The target was an EthD domain-containing protein from Actinomycetes, and the sequence used may represent just one domain of it.

Target sequence: MARTIMMVFTNPRSAEQEAEYNAWYNQVHLKELLDVPGVVAATRYRVAEGAGTTEPSHRYVALYEVEGEPAAVFGALATRTADMSMSPALDTEGAQVVFWEAIDGGSLSR

The starting design was a helical minibinder of 67 residues: SSKREEARELLRELQRFFLKFQRLVSELLRLVPDDPELRRRVKELQRRFGEYFAEAFEIIARFERAQ

Predicted structure:
């Protein structure tokens, strides 16, 4: 019942490579992440134009729904990176990975 | 506790190191000539390093939870 998510904040390496970065992410990378044990869903977002007055550190985030312990999921990811097709258009070192856990009573809907 | 906070800092450092390592491997693979044997060796190194990262991450995470 409690659901954990992993948010991966990224940027393309350059503006020139942004289209290549997005195409690779959507067409290749999300599927590779779904093959990691514990990753069950993936959705990408970008910074919405006109929505913020603060300069964000990343323009894109991939939200993964995960099952299992965060450390185990990240470890499984780490052991599989050699089998992934990593794009040169991704700013890999600049990525930030954060795990979030649901809070009891922290969900409402209309 | 201060030990729990230190463990959290180590996990963050380990994650940053992992990401830097992945970038460096990507750079190495881009600079390597089209040599299937050399590329295979680099990929194998990356895989083994990933296993070591996973183990280190689990050890520190388990310690942090026990605090």
């Amino acid at each position: 019942m409690a659901r954990t998510i992993m948010m991966v904040f990224t940027n393309p390496r350059s503006a020139e490579q942004e289209a290549e970065y997005n195409a690779w992410y959507n067409q290749v990378h999300l599927k590779e992440l779904l093959d990691v044990p514990g990753v069950v869903a993936a959705t990408r977002y970008r910074v919405a134009e006109g929505a913020g007055t603060t300069e964000p550190s990343h323009r894109y985030v991939a939200l993964y729904e995960v099952e299992g312990e965060p450390a185990a999921v990240f470890g499984a990811l780490a052991t599989r990176t050699a089998d992934m097709s990593m794009s040169p258009a991704l700013d890999t070192e600049g990525a930030q990975v954060v795990f979030w856990e649901a809070i009891d009573g922290g969900s409402l809907s209309r | 506790s201060s030990k729990r906070e230190e463990a959290r800092e180590l996990l963050r450092e380990l994650q940053r190191f992992f990401l830097k390592f992945q970038r460096l491997v990507s750079e190495l693979l881009r600079l390597v000539p089209d040599d299937p044997e050399l590329r295979r060796r680099v990929k194998e190194l990356q895989r083994r390093f990933g296993e070591y990262f996973a183990e280190a991450f689990e050890i520190i995470a388990r310690f942090e939870r026990a605090q």

The site ran along a helical stretch of the target from Ala71 to Asp83, where Phe74 lay among small residues such as Gly75 and Ala78. It also took in loop residue Glu69 and a segment from Thr92 to the strand bearing Val97. All structures and binding effects described here were predicted by computation rather than measured in a laboratory. Each step was applied to the best design so far, called the parent, and compared with it.

The first step, p.Lys20His, changed a lysine in binder helix 1 that lay against target Glu93 and formed a salt bridge with it. The prediction was essentially unchanged, and the parent stayed. Histidine hydrogen-bonded to the same glutamate, so one polar contact apparently stood in for another.

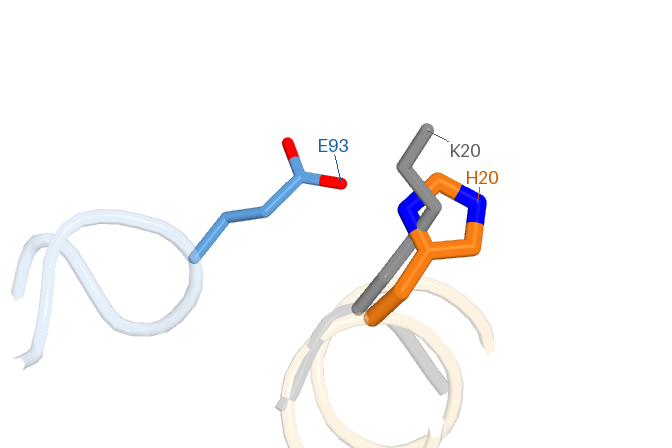
The edit p.Lys20His beside target Glu93, with the old side chain in gray, the new one in orange and the target in blue. Throughout, dashed lines are the polar contacts of just the one model drawn; only those that persist from model to model count as bonds in the text.

In helix 2, p.Gly50Asp replaced a glycine that grazed target Ala78 and Thr79. A predicted loss followed, and glycine was retained. The binder could no longer be placed with confidence, so any explanation is tentative, but there may have been little room for a charged group so near the target helix.

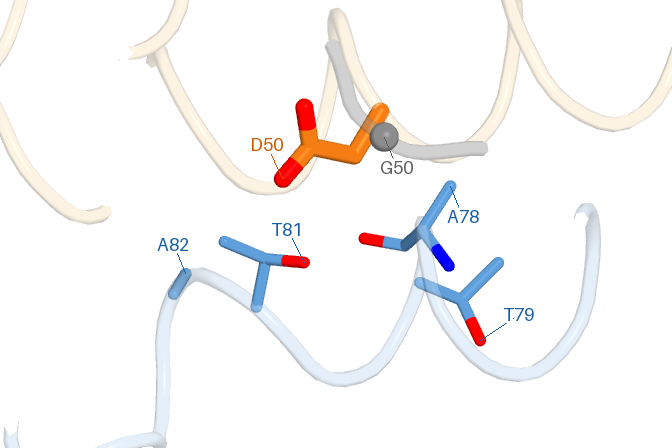
The edit p.Gly50Asp with target Ala78, Thr79, Thr81 and Ala82.

Next, p.Arg23Gly removed a helix 1 side chain that rested on target Thr92 and Glu93, paired with the latter's charge and sat near target Arg13. This brought a predicted gain and became the parent. Glycine only brushed Thr92 and Glu93, and binder Gln22 lost its hydrogen bond to target Thr81. Relief of repulsion between the two arginines may have outweighed the contacts given up.

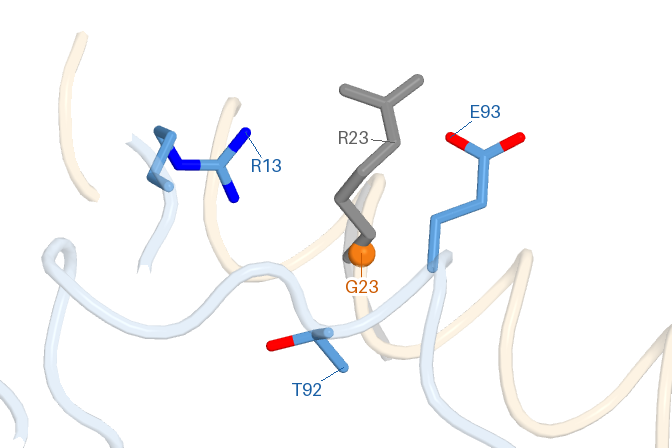
The edit p.Arg23Gly with target Arg13, Thr92 and Glu93.

The following step combined p.Lys20Glu, at the lysine paired with target Glu93, and p.Arg65Lys, at a helix 2 arginine that scarcely reached target Glu69. Together they gave a predicted gain, and both were carried forward. Lys65 formed a salt bridge with Glu69, while Glu20 hardly met Glu93 and binder Glu27 lost a salt bridge to target Arg13. The new charge pair may have helped, but neither edit was tested alone.

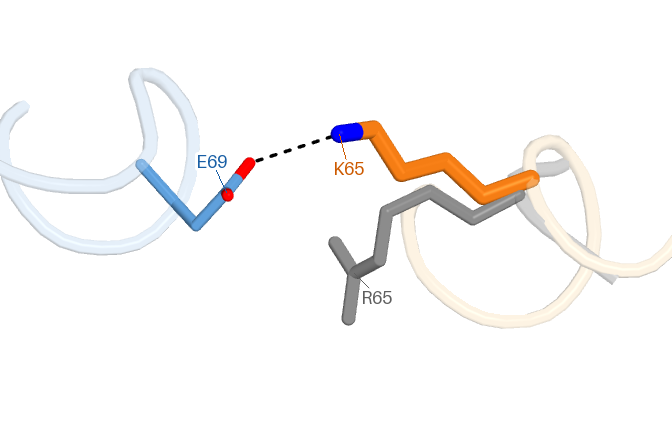
The edit p.Arg65Lys beside target Glu69.

With p.Gln22Arg, a helix 1 glutamine lying against target Thr81 became longer and charged. The result was a predicted loss, and the edit was dropped. Arginine still met Thr81, but binder Gln15 lost its packing and backbone hydrogen bond at target Val97. Binder Leu19 also shifted from target Ala95 to Phe74, suggesting that helix 1 had been drawn away from the strand.

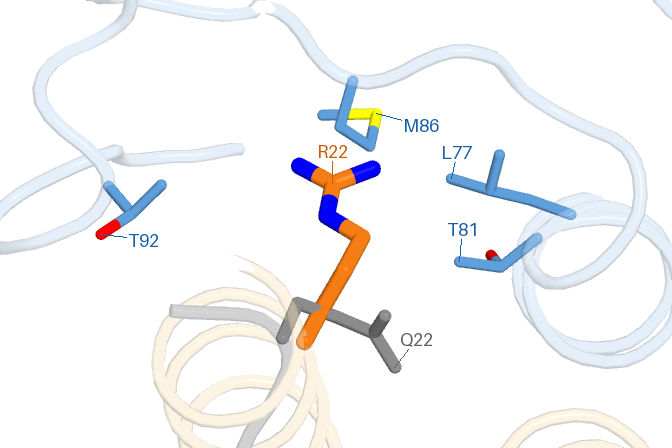
The edit p.Gln22Arg among target Leu77, Thr81, Met86 and Thr92.

Another step joined p.Leu19Met, at the helix 1 leucine resting on target Ala95, with p.Lys65Ile, at the lysine paired with target Glu69. The pair was discarded after a predicted loss. Methionine reached target Phe74 and Val97 instead of Ala95, while isoleucine found no lasting contact. The missing salt bridge was a plausible cost, though methionine could have contributed too.

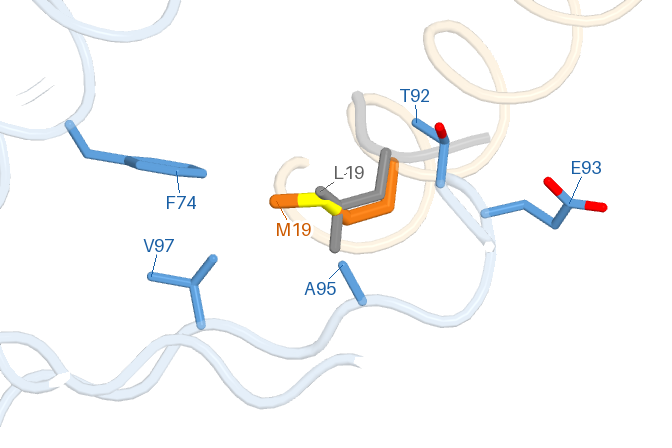
The edit p.Leu19Met with target Phe74, Ala95, Val97 and their neighbours.

The edit p.Phe18Met exchanged a helix 1 ring seated on target Phe74 and Ala78 for a flexible chain. The predicted loss was large, so phenylalanine stayed. Methionine touched the same residues, yet binder Gln15 and Leu19 lost their packing on target Val97 and Ala95, and binder Lys43 lost a hydrogen bond to the backbone of target Met84. The rigid ring probably helped position the wider interface.

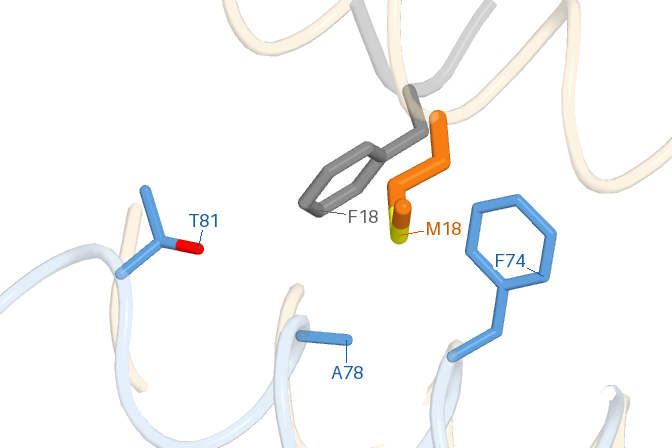
The edit p.Phe18Met against target Phe74, Ala78 and Thr81.

Then p.Glu20Asp shortened an acidic side chain that only skimmed target Glu93. With neither a gain nor a loss predicted, the parent stood. Aspartate remained just as peripheral, which may explain the indifference. New hydrogen bonds from binder Arg16 to the backbone of target Glu93 and Ala95 brought no evident benefit.

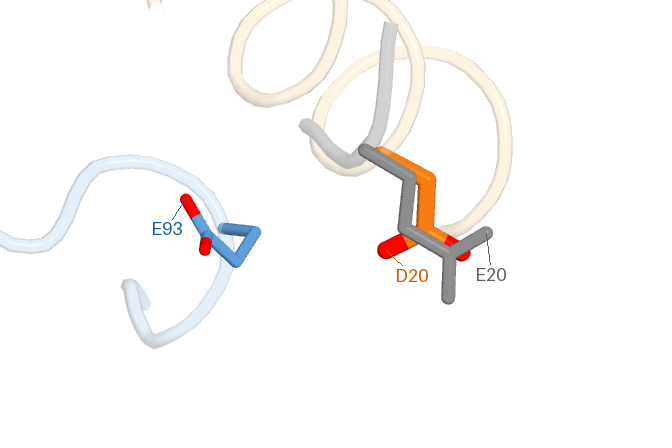
The edit p.Glu20Asp beside target Glu93.

Both helices changed with p.Phe18Leu and p.Ala54Tyr, where the phenylalanine had covered target Phe74 and Ala78 and the alanine had sat against target Gly75. This step produced a large predicted loss and was set aside. No reliable binding arrangement emerged. Losing the ring, crowding Gly75 with tyrosine, or both could have been responsible.

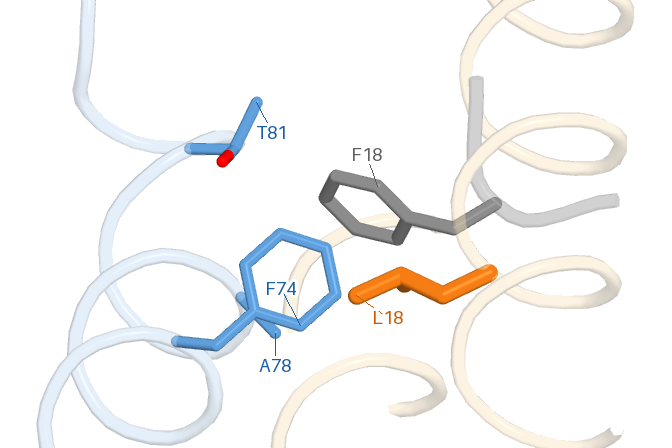
The edit p.Phe18Leu against target Phe74, Ala78 and Thr81.

The edit p.Gly50Ala added a methyl group where the binder passed lightly over target Ala78 and Thr79. It led to a predicted loss, leaving glycine in place. Alanine made only faint contact with those residues and target Thr81, and binder Lys43 lost its hydrogen bond to the target's Met84 backbone. Together with the aspartate result, this suggested that the helices fitted best with no side chain here.

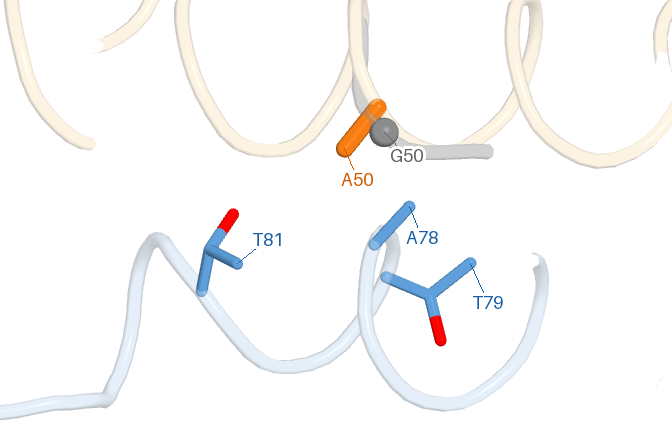
The edit p.Gly50Ala with target Ala78, Thr79 and Thr81.

In helix 1, p.Leu19Phe enlarged the residue that leaned on target Ala95. A predicted gain made this the new parent. The ring kept Ala95 and also reached target Phe74 and Val97. Spanning that hydrophobic patch between helix and strand likely outweighed the loss of the hydrogen bond from binder Lys43 to target Met84.

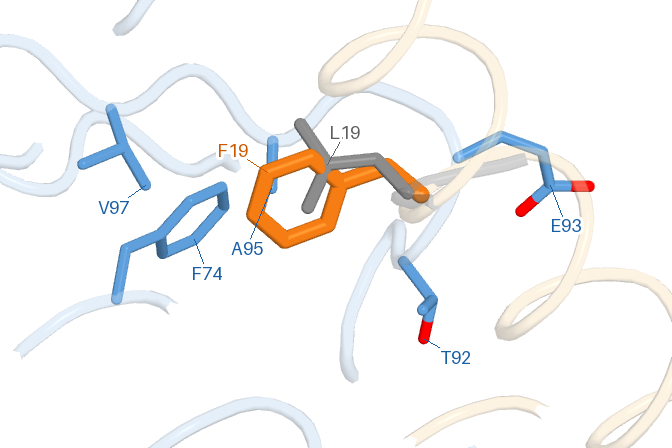
The edit p.Leu19Phe with target Phe74, Ala95, Val97 and their neighbours.

Two helix 2 edits came together in p.Gln46Ala and p.Phe57Tyr, at residues that contacted target Ala82 and target Ala71 and Phe74, respectively. The outcome was a large predicted loss, and neither was kept. Both new residues retained those partners, but binder Gln15 let go of target Val97 and binder Phe19 left target Phe74. The cost seemed to lie in disturbing helix 1, although it could not be assigned to either edit.

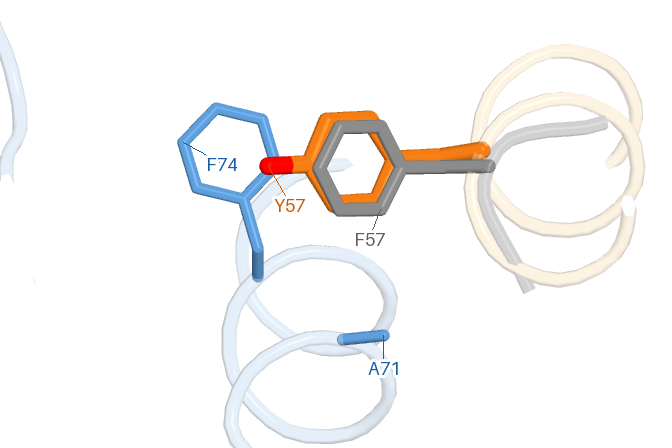
The edit p.Phe57Tyr against target Ala71 and Phe74.

Further along helix 2, p.Lys43His replaced a lysine that lay against target Ala82 and hydrogen-bonded to its backbone. This registered as a predicted loss, and lysine remained. Histidine hardly reached Ala82, so the shorter side chain probably gave up a useful contact with nothing in return.

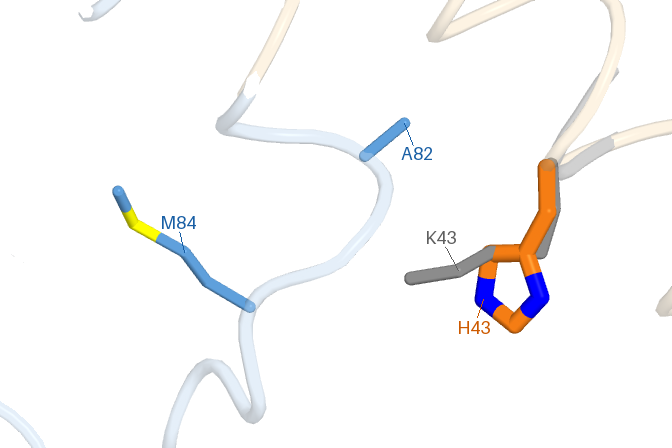
The edit p.Lys43His near target Ala82 and Met84.

The edit p.Phe19Tyr put a hydroxyl on the ring spanning target Phe74, Ala95 and Val97. It was rejected on a predicted loss. Tyrosine kept all those partners, so the contacts did not explain the result. One possibility was the cost of burying a polar group in a hydrophobic patch.

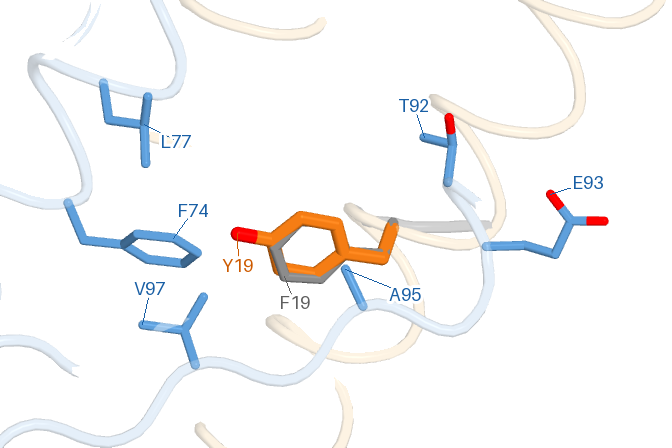
The edit p.Phe19Tyr among target Phe74, Leu77, Ala95, Val97 and their neighbours.

Next came p.Gln46Phe, at the glutamine resting on target Ala82. A large predicted loss left the parent unchanged. The ring made little contact with Ala82, while binder Phe21 and Val25 picked up target Thr81 and binder Gln22 reached target Met86. Binder Gln15 parted from target Val97, and binder Phe19 from target Phe74. The bulky ring appeared to shift the binder away from more valuable contacts.

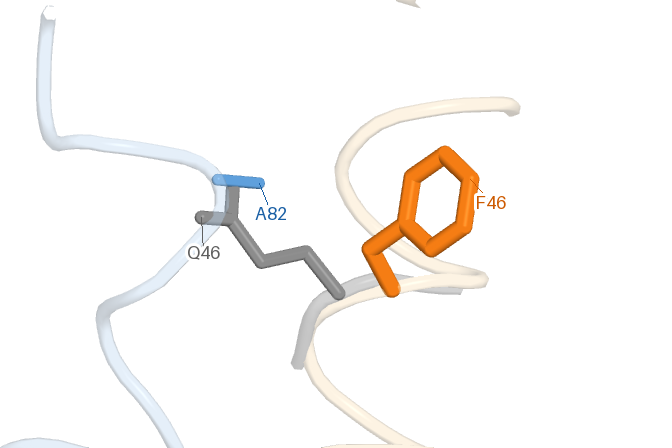
The edit p.Gln46Phe near target Ala82, with the old binder superimposed on the new pose.

The step pairing p.Ser26Ile with p.Phe57Tyr altered a helix 1 serine without a consistent partner and the ring on target Ala71 and Phe74. The prediction came out about level, so neither was adopted. Isoleucine reached target Met86 and Pro88, and tyrosine kept the ring's contacts. Tyrosine was therefore tolerable in this setting, which cast some suspicion on p.Gln46Ala earlier, though isoleucine might have masked a cost here.

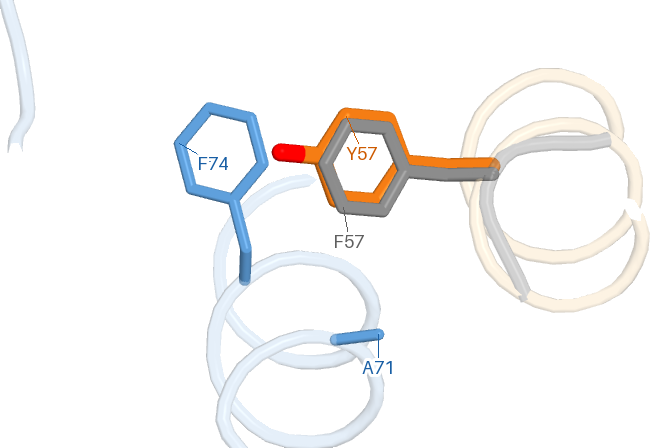
The edit p.Phe57Tyr beside target Ala71 and Phe74.

The edit p.Glu20His changed a glutamate that by then had no stable contact with the target. No appreciable change was predicted, and glutamate stayed. Histidine lay against target Glu93 and hydrogen-bonded to it, while target Arg13 gained a salt bridge with binder Glu27 but came near the like charge of binder Arg30. These effects may have cancelled, or simply mattered little.

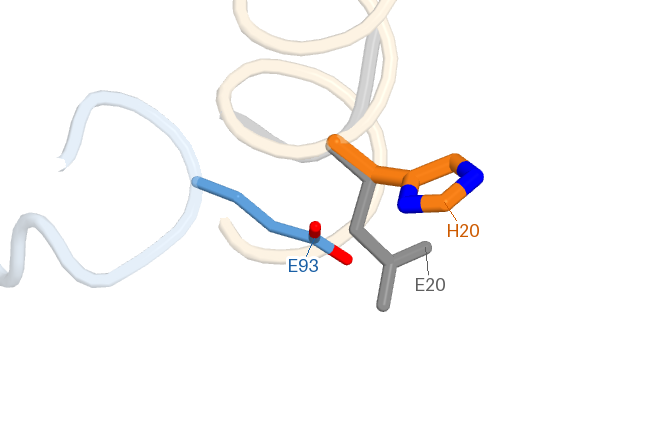
The edit p.Glu20His beside target Glu93.

In helix 1, p.Gln15Arg replaced a glutamine that nestled against target Phe74 and Val97 and hydrogen-bonded to the Val97 backbone. The step yielded a predicted loss and went no further. Arginine preserved the packing but not the bond. Glutamine's amide, able both to donate and to accept hydrogen bonds, probably suited the strand backbone better.

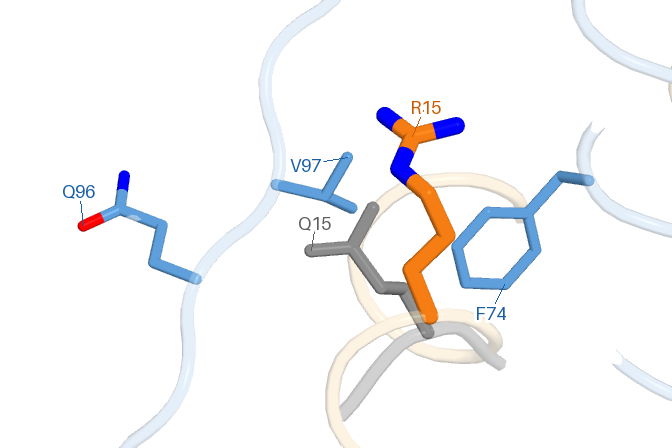
The edit p.Gln15Arg with target Phe74, Gln96 and Val97.

In helix 2, p.Lys43Arg and p.Glu58Ile changed the lysine bonded to the backbone of target Ala82 and a glutamate lying on target Ala71. They delivered a predicted gain and were kept. Arginine only grazed Ala82, whereas isoleucine covered target Ala71 and Ala72. Binder Glu51 met target Thr79, and binder Arg62 took over from Lys65 in pairing with target Glu69. Better hydrophobic coverage of the alanines was a plausible reason, but the two edits were never separated.

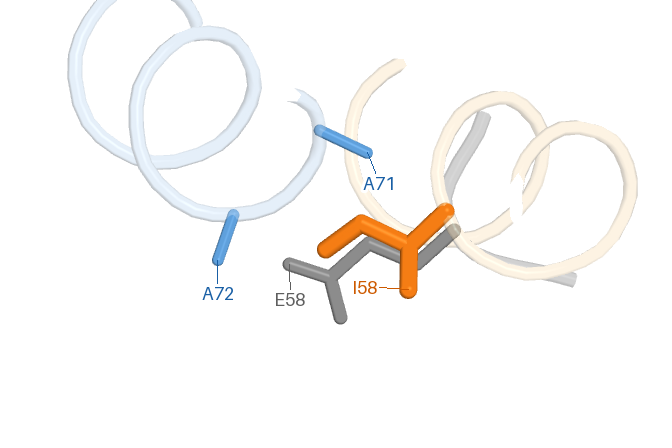
The edit p.Glu58Ile against target Ala71 and Ala72.

That design was the best overall, with a large predicted gain over the start and a confidently modelled interface. It carried p.Leu19Phe, p.Lys20Glu, p.Arg23Gly, p.Lys43Arg, p.Glu58Ile and p.Arg65Lys.

Final sequence: SSKREEARELLRELQRFFFEFQGLVSELLRLVPDDPELRRRVRELQRRFGEYFAEAFIIIARFEKAQ

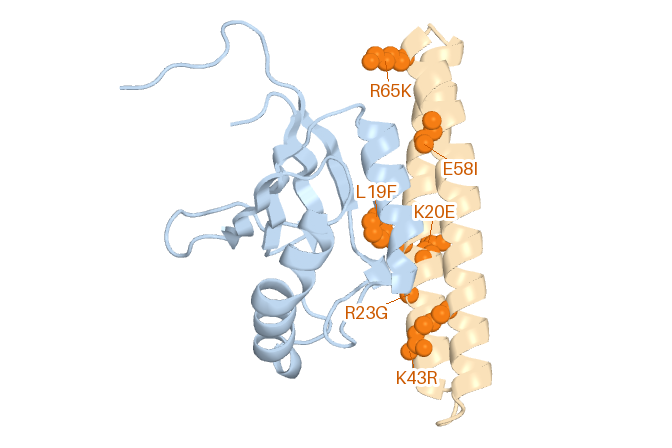
The final complex, with the target in pale blue, the binder in pale orange and side chains that differ from the start as orange spheres.

The predictions favored a binder with an aromatic core: Phe19 across target Phe74, Ala95 and Val97, Phe18 on target Leu77 and Ala78, and Phe53 and Phe57 around target Phe74. Beside that core, they favored glutamine at binder position 15 to bond with the target's Val97 backbone, glutamine at 46 against target Ala82, and glycine at 50 where the helices approached closely. A small residue at binder position 54, a hydrophobic one at 58 and a positive charge near target Glu69 also fitted the results, though that evidence came from paired edits. Binder position 20 tolerated several polar residues, and position 23, near target Arg13, did better with glycine than arginine.

On the binder, the predictions argued against methionine at 18, a ring hydroxyl at 19, arginine at 15 or 22, histidine at 43, a bulky ring at 46 and added bulk at 50. Extra contacts at the rim did not make up for pulling helix 1 away from target Ala95 and Val97.